# Reading a nanobody interface on a VRR-NUC domain protein

The target is the VRR-NUC domain-containing protein from Candidatus Scalindua sp.

Target sequence: MKVEKNKLILSEAEIQHQIMEYLALIPKVVPKFWRQNTGAMKIEDRFIKFGETGTSDILGYMNDGKILAIEVKRPGENPTPEQLKFLRGIHKANGIAIIARRIEDVNMRLKMAGYLK

Starting nanobody, numbered sequentially along the chain: QVQLQESGGGSVQAGGSLKLSCAASGRTFGIEYIGWFRQAPGQDREFVATISRDGRAHYADSVKGRFTISRDNAKNTGYLQMNSLKPEDTAVYYCAALQITDSDTEFDEDYWGQGTQVTVSS

A model of the two together, with the target as the first chain:
């Protein structure tokens, strides 16, 4: 058994799950959140698109009614241009838009925006 | 790029006051939040206070009523007035700023100062 066996290297999906679990612990700050599904499905040589391109991985709302959008990435990875456009739109609409690579990124941003103490 | 420089740290007796400053320089457009964090030896960095561009301030419970954060947007400088200091306020204080950009590669960027020591003696 190597030392590396005890070290988890998290996928984006695993990071997203950890963030979802964290949000579940603060329902008075984030009353509602959900995993947002986007993509396309091929039916008989056609693509049927569902969801808006660039939509963040986690959506929800804050206790004051502001939209919450969290784009999840692995360390060292960045959002696509479409994902950045979505986050900027949320910010311009006075929402809370976050790029998160770990739980601490969400926690710090919520502290900076005044939702946590 | 944005550089943050803290100043105003030092030593005081319990019950004393200090005022910290955080001067931002470089490409300082779009600084949405200025905040303060602190770290005592052997402990994790902890949130102290934040102030938004429109002046809304928020505080950790441990400093509420004793510390006041403010900012001068024309000077791109944040301030932390620390009154009624206690020995448990002893820490390195770090300024942080969140910049919201229109960059093609990044949505937001956070910047940190190098830290300034605050020591409160009994």
């Amino acid at each position: 058994m190597k030392v590396e066996k005890n070290k988890l290297i998290l996928s984006e999906a695993e990071i997203q799950h950890q963030i979802m679990e964290y949000l579940a612990l603060i329902p008075k700050v984030v009353p509602k959140f959900w995993r947002q599904n986007t993509g396309a499905m091929k039916i008989e040589d056609r693509f049927i698109k569902f969801g808006e391109t660039g939509t963040s991985d986690i959506l929800g709302y804050m206790n004051d009614g502001k939209i919450l959008a969290i784009e999840v990435k692995r360390p060292g990875e960045n959002p696509t241009p479409e994902q950045l456009k979505f986050l900027r739109g949320i910010h311009k609409a006075n929402g809370i838009a976050i790029i998160a690579r770990r739980i601490e990124d969400v926690n710090m941003r919520l502290k900076m925006a005044g939702y946590l103490k | 790029q944005v550089q943050l420089q803290e100043s105003g740290g030092g030593s005081v007796q319990a019950g004393g006051s200090l005022k910290l400053s955080c001067a931002a320089s470089g490409r300082t457009f779009g600084i949405e939040y200025i905040g303060w964090f602190r770290q005592a030896p052997g402990q994790d960095r902890e949130f102290v206070a934040t102030i938004s561009r429109d002046g809304r301030a928020h505080y950790a419970d441990s400093v509420k009523g004793r510390f006041t954060i403010s900012r001068d947007n024309a000077k791109n400088t944040g301030y932390l007035q620390m009154n009624s200091l206690k020995p448990e306020d002893t820490a390195v204080y770090y300024c942080a700023a969140l910049q919201i950009t229109d960059s093609d590669t990044e949505f937001d960027e956070d910047y940190w100062g190098q830290g300034t020591q605050v020591t409160v003696s009994s």

The structures and every effect on binding described here are computed, read from a structure prediction model's view of the interface, and no experiment has confirmed them.

## The CDR3 stretch facing target Arg88

Q: Hey, Asp102Glu together with Ser103Arg, side by side in CDR3 of the starting nanobody: good idea or bad idea for binding?

A: Good idea; predicted affinity rises, and this mutant becomes the parent. In the starting design, the backbones of binder Asp102 and Ser103 each hydrogen-bond to target Arg88. Arg103 keeps its backbone bond, while Glu102 is merely near Arg88. Elsewhere, binder Glu106 gains a salt bridge with target Arg101. One contact goes and another arrives, so the contacts alone don't settle why the pair helps, or which substitution matters more.

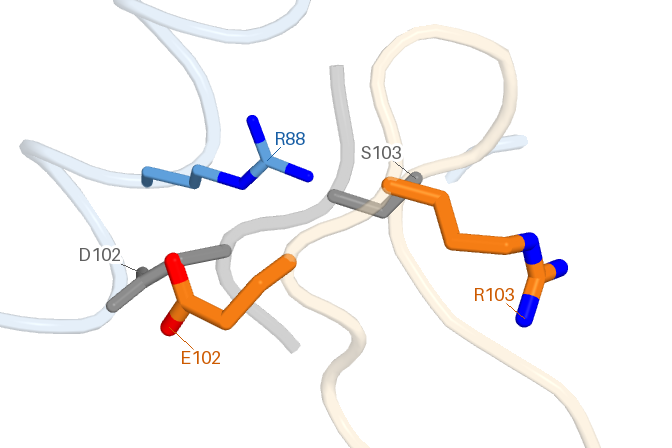
Close-up of Ser103Arg and Asp102Glu near target Arg88, with the old side chains in gray, the new ones in orange and the target in blue. These views use one predicted model apiece and draw its polar contacts as dashes; the text counts only contacts that most of the models share.

## CDR2 and the base of CDR1

Q: Say whether Arg56Tyr, in CDR2, raises binding.

A: It doesn't; it is predicted to lower it sharply, and the parent stays. Binder Arg56 sits near target Lys66, and two positive charges repel, so removing one might look helpful. But Tyr56 finds no lasting contact with the target. A large aromatic ring may simply suit this spot poorly, though that is an inference: the contacts show no clear cause.

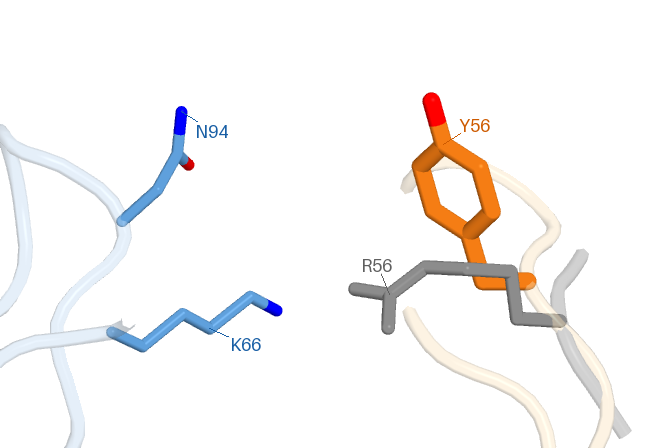
Close-up of Arg56Tyr, with target Lys66 and Asn94.

Q: Is the pair Gly35Tyr (CDR1) and His58Tyr (CDR2) expected to be affinity-enhancing or affinity-reducing?

A: Expected to be strongly reducing, so the parent is kept. In the parent, binder Gly35 lies close to target Met112, and binder His58 rests against target Gly114. With both tyrosines in place, the model can't settle on how the mutant sits, so there are no new contacts to trust. Glycine has no side chain, so Tyr35 brings a lot of bulk to a close-fitting place. That may be the trouble, but the two substitutions were never separated.

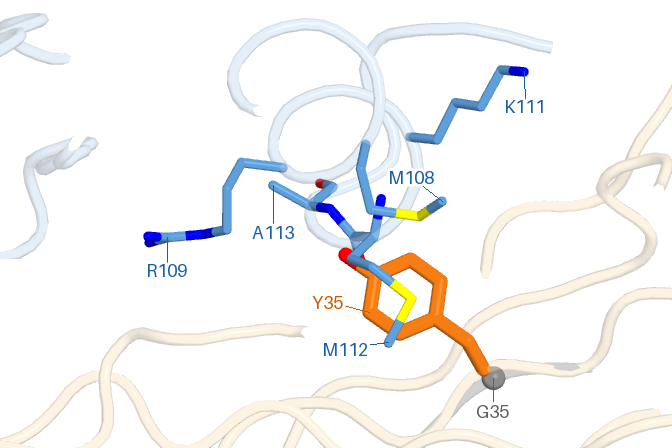
Close-up of Gly35Tyr, the mutant laid onto the parent's pose, with target Met108, Arg109, Lys111, Met112 and Ala113.

## The later half of CDR3

Q: Hey, Glu109Lys, a reversal of charge in CDR3: good idea or bad idea for binding?

A: Neither, really. Predicted binding holds about steady, and the parent stays. Neither Glu109 nor Lys109 makes a lasting contact with the target, which fits the flat result. The mutant does lose the salt bridge between binder Glu106 and target Arg101, which suggests that this bridge adds little by itself.

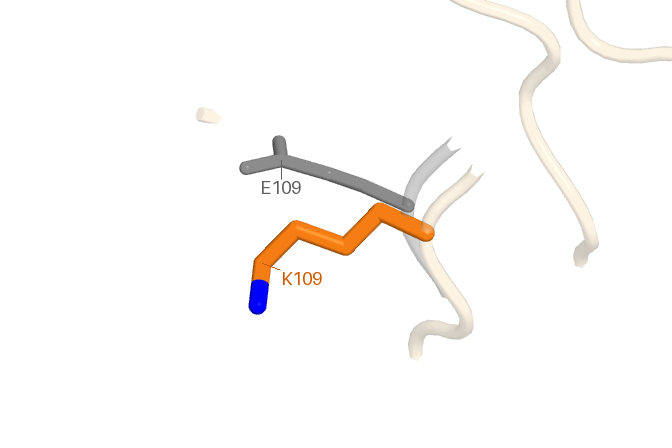
Close-up of Glu109Lys, with no target residue close enough to be drawn.

Q: Say whether four CDR3 substitutions together, Ala97Ile, Thr105Ile, Phe107His and Asp108Ser, raise binding.

A: They don't; predicted binding drops steeply, and the parent stays. The whole nanobody shifts on the target. Parent Phe107 rests against target Leu87, Arg88, His91, Ala97 and Ile99. His107 instead bonds through its side chain to the backbone of target Asp105 and touches Met108 and Arg109.

Asp108 gives up its salt bridge with target Arg109, and Ser108 only comes near Met112. Ile105 gains contact with target Leu87 and Ala97, while Ile97 finds no steady partner. Binder Asp61 also gains contact with target Lys117, but Thr101 and Glu106 lose their backbone bonds to Arg88, and Glu106 its salt bridge with Arg101. Losing a large nonpolar ring and a pairing of opposite charges probably hurts, though four changes at once can't be ranked.

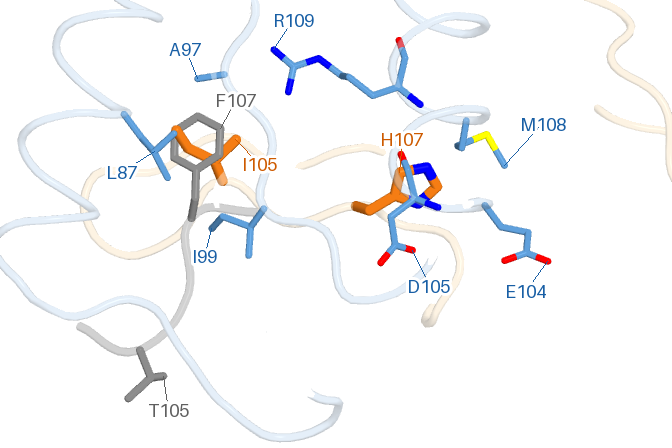
Close-up of Phe107His and Thr105Ile, the old binder laid onto the new pose, with target Leu87, Ala97, Ile99, Glu104, Asp105, Met108 and Arg109.

## The CDR2 edge and the end of CDR3

Q: Is Tyr59Val, at the edge of CDR2, expected to be affinity-enhancing or affinity-reducing?

A: Expected to be enhancing, and Val59 is carried forward in the new parent. Tyr59 had been only loosely near target Lys117, and Val59 has no steady contact at all. Around it, binder Ala96 gains contact with target Met112, while binder Phe47 lets go of Lys117. These small exchanges don't explain the gain, but they do suggest that the tyrosine was not needed here.

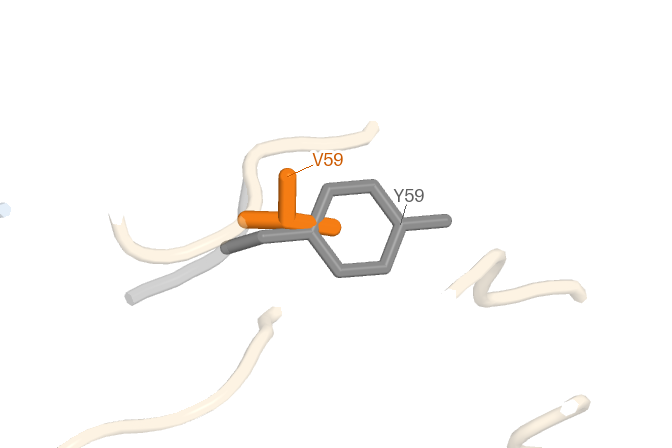
Close-up of Tyr59Val, with no target residue close enough to be drawn.

Q: Hey, Val59Gln in CDR2 with Glu102Gln, Arg103Ser and Asp110Tyr in CDR3: good idea or bad idea for binding?

A: Good idea; predicted affinity rises again, and all four substitutions are carried forward. The clearest new contact is at position 110. Asp110 was just within reach of target Met108 and Arg109, whereas Tyr110 rests against Met108 and its side chain hydrogen-bonds to the backbone of Arg109.

Gln59 still touches nothing steadily, Gln102 stays loosely near target Arg88, and Ser103 keeps the backbone bond to Arg88. Tyrosine can offer both a nonpolar ring and a polar hydroxyl, so Tyr110 is a plausible source of the gain, but no mutant tests it alone.

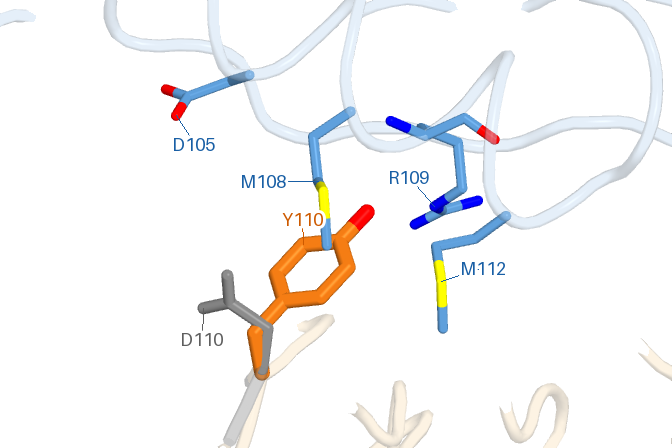
Close-up of Asp110Tyr, with target Asp105, Met108, Arg109 and Met112.

## Where CDR1 and CDR3 share the surface

Q: Say whether Tyr33Phe in CDR1 plus Ile100Gly in CDR3 raises binding.

A: It doesn't; it is predicted to lower it severely, and the parent stays. Parent Tyr33 rests against target Met112 and Ala113, and Ile100 against target His91. In the mutant neither contact can be read, because the model finds no placement it trusts. Glycine takes away all of isoleucine's nonpolar side chain, which may leave His91 uncovered. Tyr33Phe removes only a hydroxyl, yet its share of the loss stays unknown.

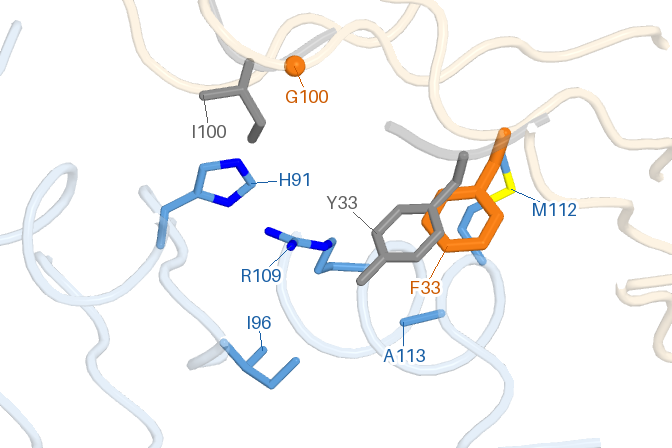
Close-up of Tyr33Phe and Ile100Gly, with target His91, Ile96, Arg109, Met112 and Ala113.

Q: Is the set Tyr33Phe (CDR1), Arg56Trp (CDR2), Gln102Asp and Tyr110Met (both CDR3) expected to be affinity-enhancing or affinity-reducing?

A: Expected to be heavily reducing; the parent stays. The pose moves, yet Phe33 still covers target Met112 and Ala113. Trp56 gains contact with target Gly114, and Asp102 comes near target Arg88 and Lys92. Met110 touches Met112 but gives up Met108 and the bond to Arg109's backbone.

Elsewhere, binder His58 reaches target Lys117 and Phe107 reaches Leu84, while Phe107 leaves Arg88, Asp61 leaves Lys117 and Thr105 leaves Asn78. Methionine has no hydroxyl to replace tyrosine's hydrogen bond, which may be part of the cost. The new contacts evidently don't make up for it, and no single substitution can be blamed.

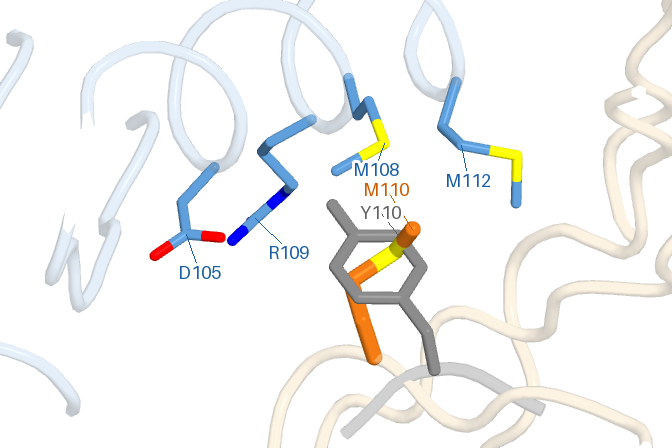
Close-up of Tyr110Met, with target Asp105, Met108, Arg109 and Met112.

## CDR3 beside target Arg88 and Leu84

Q: Hey, Ser103Gly in CDR3: good idea or bad idea for binding?

A: Neither, really. Predicted binding is about unchanged, and the parent stays. The bond from position 103 to target Arg88 comes from the binder's backbone, and Gly103 still makes it. That fits the flat result: the serine side chain appears to be dispensable.

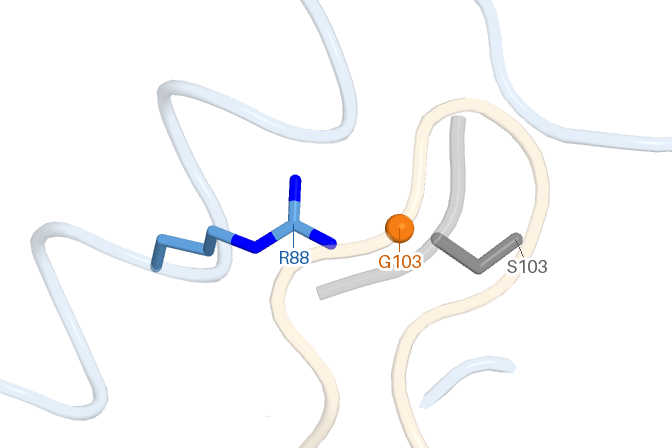
Close-up of Ser103Gly, with target Arg88.

Q: Say whether Asp104Tyr and Tyr110Asp, both in CDR3, raise binding when made together.

A: They don't; binding is predicted to fall badly, and the parent stays. Parent Asp104 is only loosely near target Leu84, while Tyr110 holds Met108 and the backbone of Arg109. The mutant has no placement the model can stand behind. Tyr110Asp would give up the ring and its bond, but earlier parents carried Asp110 and still had a settled pose. That raises suspicion about bulky Tyr104 without proving it.

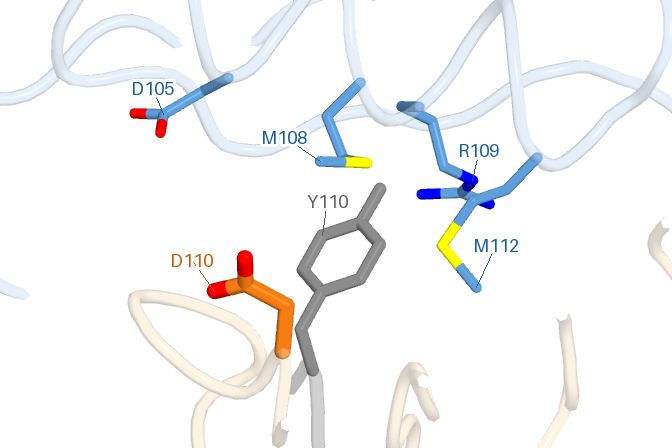
Close-up of Tyr110Asp, with target Asp105, Met108, Arg109 and Met112.

Q: Is Asp104Ser, in CDR3, expected to be affinity-enhancing or affinity-reducing?

A: Expected to be neither; predicted binding stays about level, and so does the parent. Ser104 keeps the same loose nearness to target Leu84 that Asp104 had. Leucine is nonpolar and offers no charge to pair with, so losing the aspartate's charge plausibly costs little.

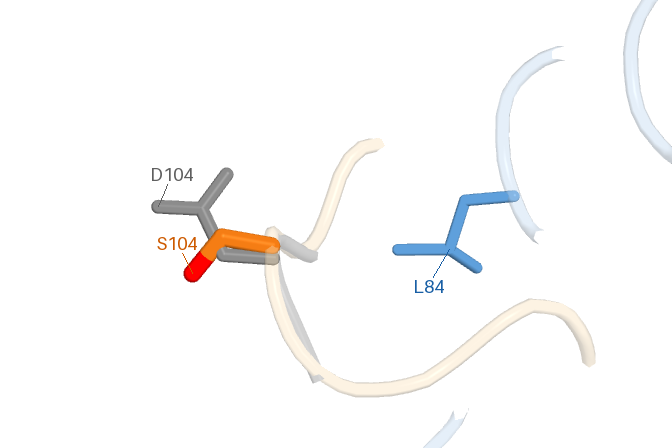
Close-up of Asp104Ser, with target Leu84.

## The nonpolar core and its neighbors

Q: Hey, Ile34Lys in CDR1, Thr50Ile in CDR2, and Ile100His and Phe107Met in CDR3, all at once: good idea or bad idea for binding?

A: Bad idea; predicted binding collapses, and the parent stays. In the parent, Ile34 is near target Met112, and Thr50 touches Met112 while its side chain bonds to that residue's backbone. Ile100 covers target His91, and Phe107 spans Leu87, Arg88, His91, Ala97 and Ile99.

The mutant's placement is too uncertain to show what replaces these contacts. Lys34 would put a positive charge near a nonpolar methionine, and isoleucine can't make threonine's side-chain hydrogen bond. Either could contribute, but the four substitutions remain tangled.

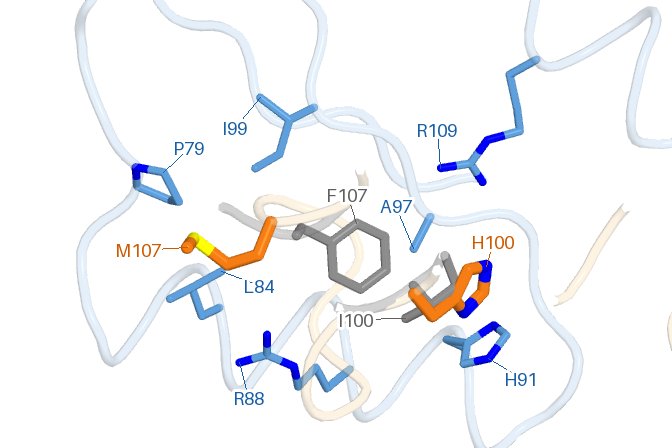
Close-up of Phe107Met and Ile100His, the mutant laid onto the parent's pose, with target Pro79, Leu84, Arg88, His91, Ala97, Ile99 and Arg109.

Q: Say whether Ile100Met, in CDR3, raises binding.

A: It doesn't; predicted binding is about flat, and the parent stays. Met100 rests against target His91 just as Ile100 did. Both side chains are nonpolar and of similar size, which probably explains why the swap is tolerated.

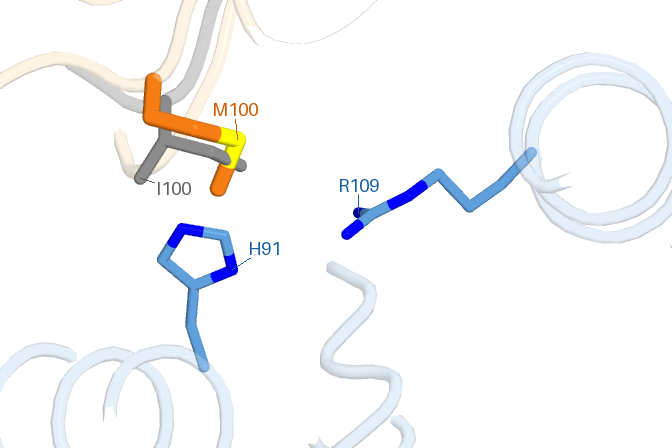
Close-up of Ile100Met, with target His91 and Arg109.

## CDR2 and CDR1 around the rim

Q: Is Arg56Thr, in CDR2, expected to be affinity-enhancing or affinity-reducing?

A: Expected to be neither; predicted binding barely changes, and the parent stays. Thr56 removes the positive charge near target Lys66 but makes no steady contact of its own, and binder Asp61 loses its contact with target Lys117. The arginine therefore seems unnecessary. Set beside the poor showing of Arg56Tyr in an earlier parent, this suggests that a small side chain is easier to accept here than a large ring.

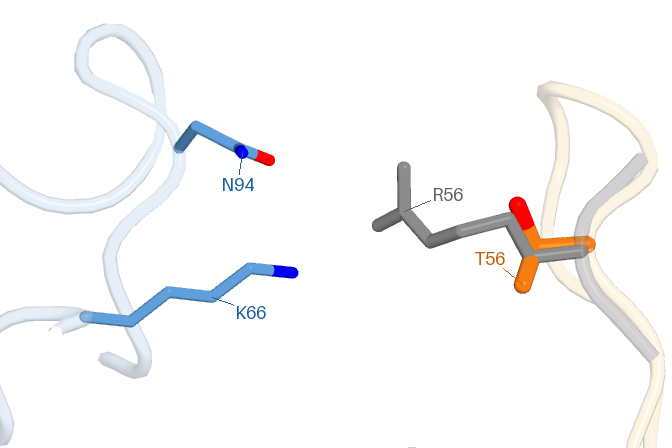
Close-up of Arg56Thr, with target Lys66 and Asn94.

Q: Hey, Tyr33Leu in CDR1: good idea or bad idea for binding?

A: Bad idea; binding is predicted to drop a great deal, and the parent stays. Leu33 still covers target Met112 and Ala113, and binder Tyr110 even gains contact with Met112. The listed contacts therefore don't explain the loss. Leucine lacks both the aromatic ring and the hydroxyl, so one or both may matter in a way that the contacts miss.

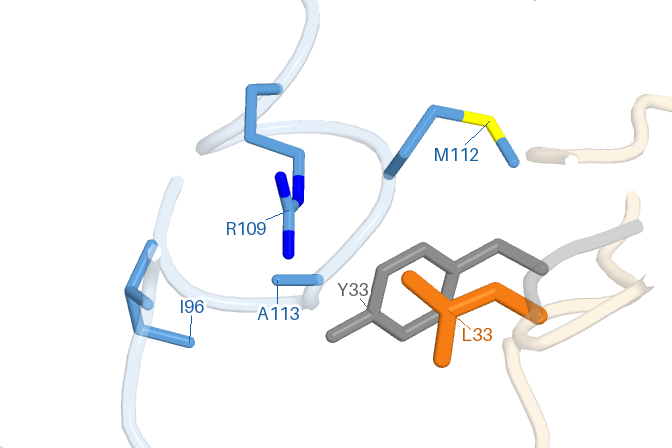
Close-up of Tyr33Leu, with target Ile96, Arg109, Met112 and Ala113.

Q: Say whether Glu32Leu, in CDR1, raises binding.

A: It doesn't; predicted binding stays about where it was, and the parent is kept. Leu32 rests against target His91 as Glu32 did, while binder Ala96 loses its contact with target Met112. The glutamate's charge does not seem to be essential here.

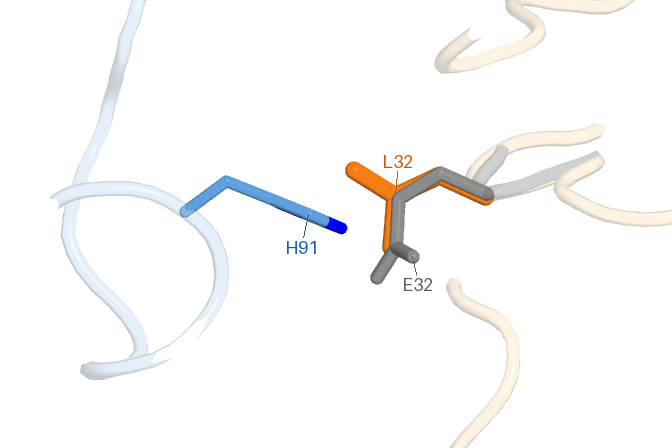
Close-up of Glu32Leu, with target His91.

## The best design and what this target wants

The best design overall is the mutant that brought in Gln59, Gln102, Ser103 and Tyr110. It is predicted to bind far better than the starting nanobody, from which it differs at positions 59, 102 and 110; position 103 has returned to serine.

Final nanobody: QVQLQESGGGSVQAGGSLKLSCAASGRTFGIEYIGWFRQAPGQDREFVATISRDGRAHQADSVKGRFTISRDNAKNTGYLQMNSLKPEDTAVYYCAALQITQSDTEFDEYYWGQGTQVTVSS

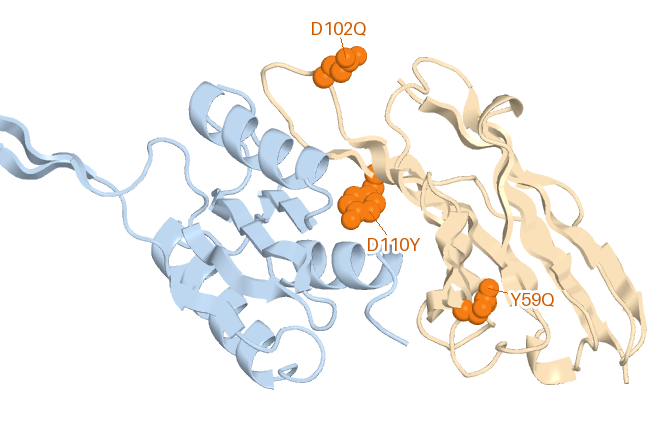
The whole final complex, with the target in pale blue, the binder in pale orange, and the side chains that differ from the start as orange spheres.

The predictions favor a binder that covers the target's nonpolar patch and keeps its polar contacts at the edges. Phe107 reaches most widely, across target Leu87, Arg88, His91, Ala97 and Ile99. Both sets that replaced it did badly, so a large aromatic is the safer choice, though it was never tested alone.

Position 100 wants a nonpolar side chain against target His91: isoleucine and methionine serve about equally, while glycine and histidine appeared only in failing combinations. Tyr33 deserves protection, since leucine alone is predicted to cost a great deal even with its contacts intact. Phenylalanine there is unproven, having been tried only in company.

At position 110, tyrosine suits target Met108 and the backbone of Arg109, though its benefit was never isolated. Keeping Asp108 opposite target Arg109 and Thr50 against Met112 is sensible on the same cautious terms. Near target Arg88, position 103 works through its backbone, so its side chain can vary.

Other positions leave room to move. Glu32, Asp104 and Glu109 each accept a substitution with little predicted change. Position 56 accepts threonine but not tyrosine, and position 59 does not need its original tyrosine. The predictions advise against adding bulk at positions 35, 56 and 104, with firm support only at 56, and against changing several core residues at once.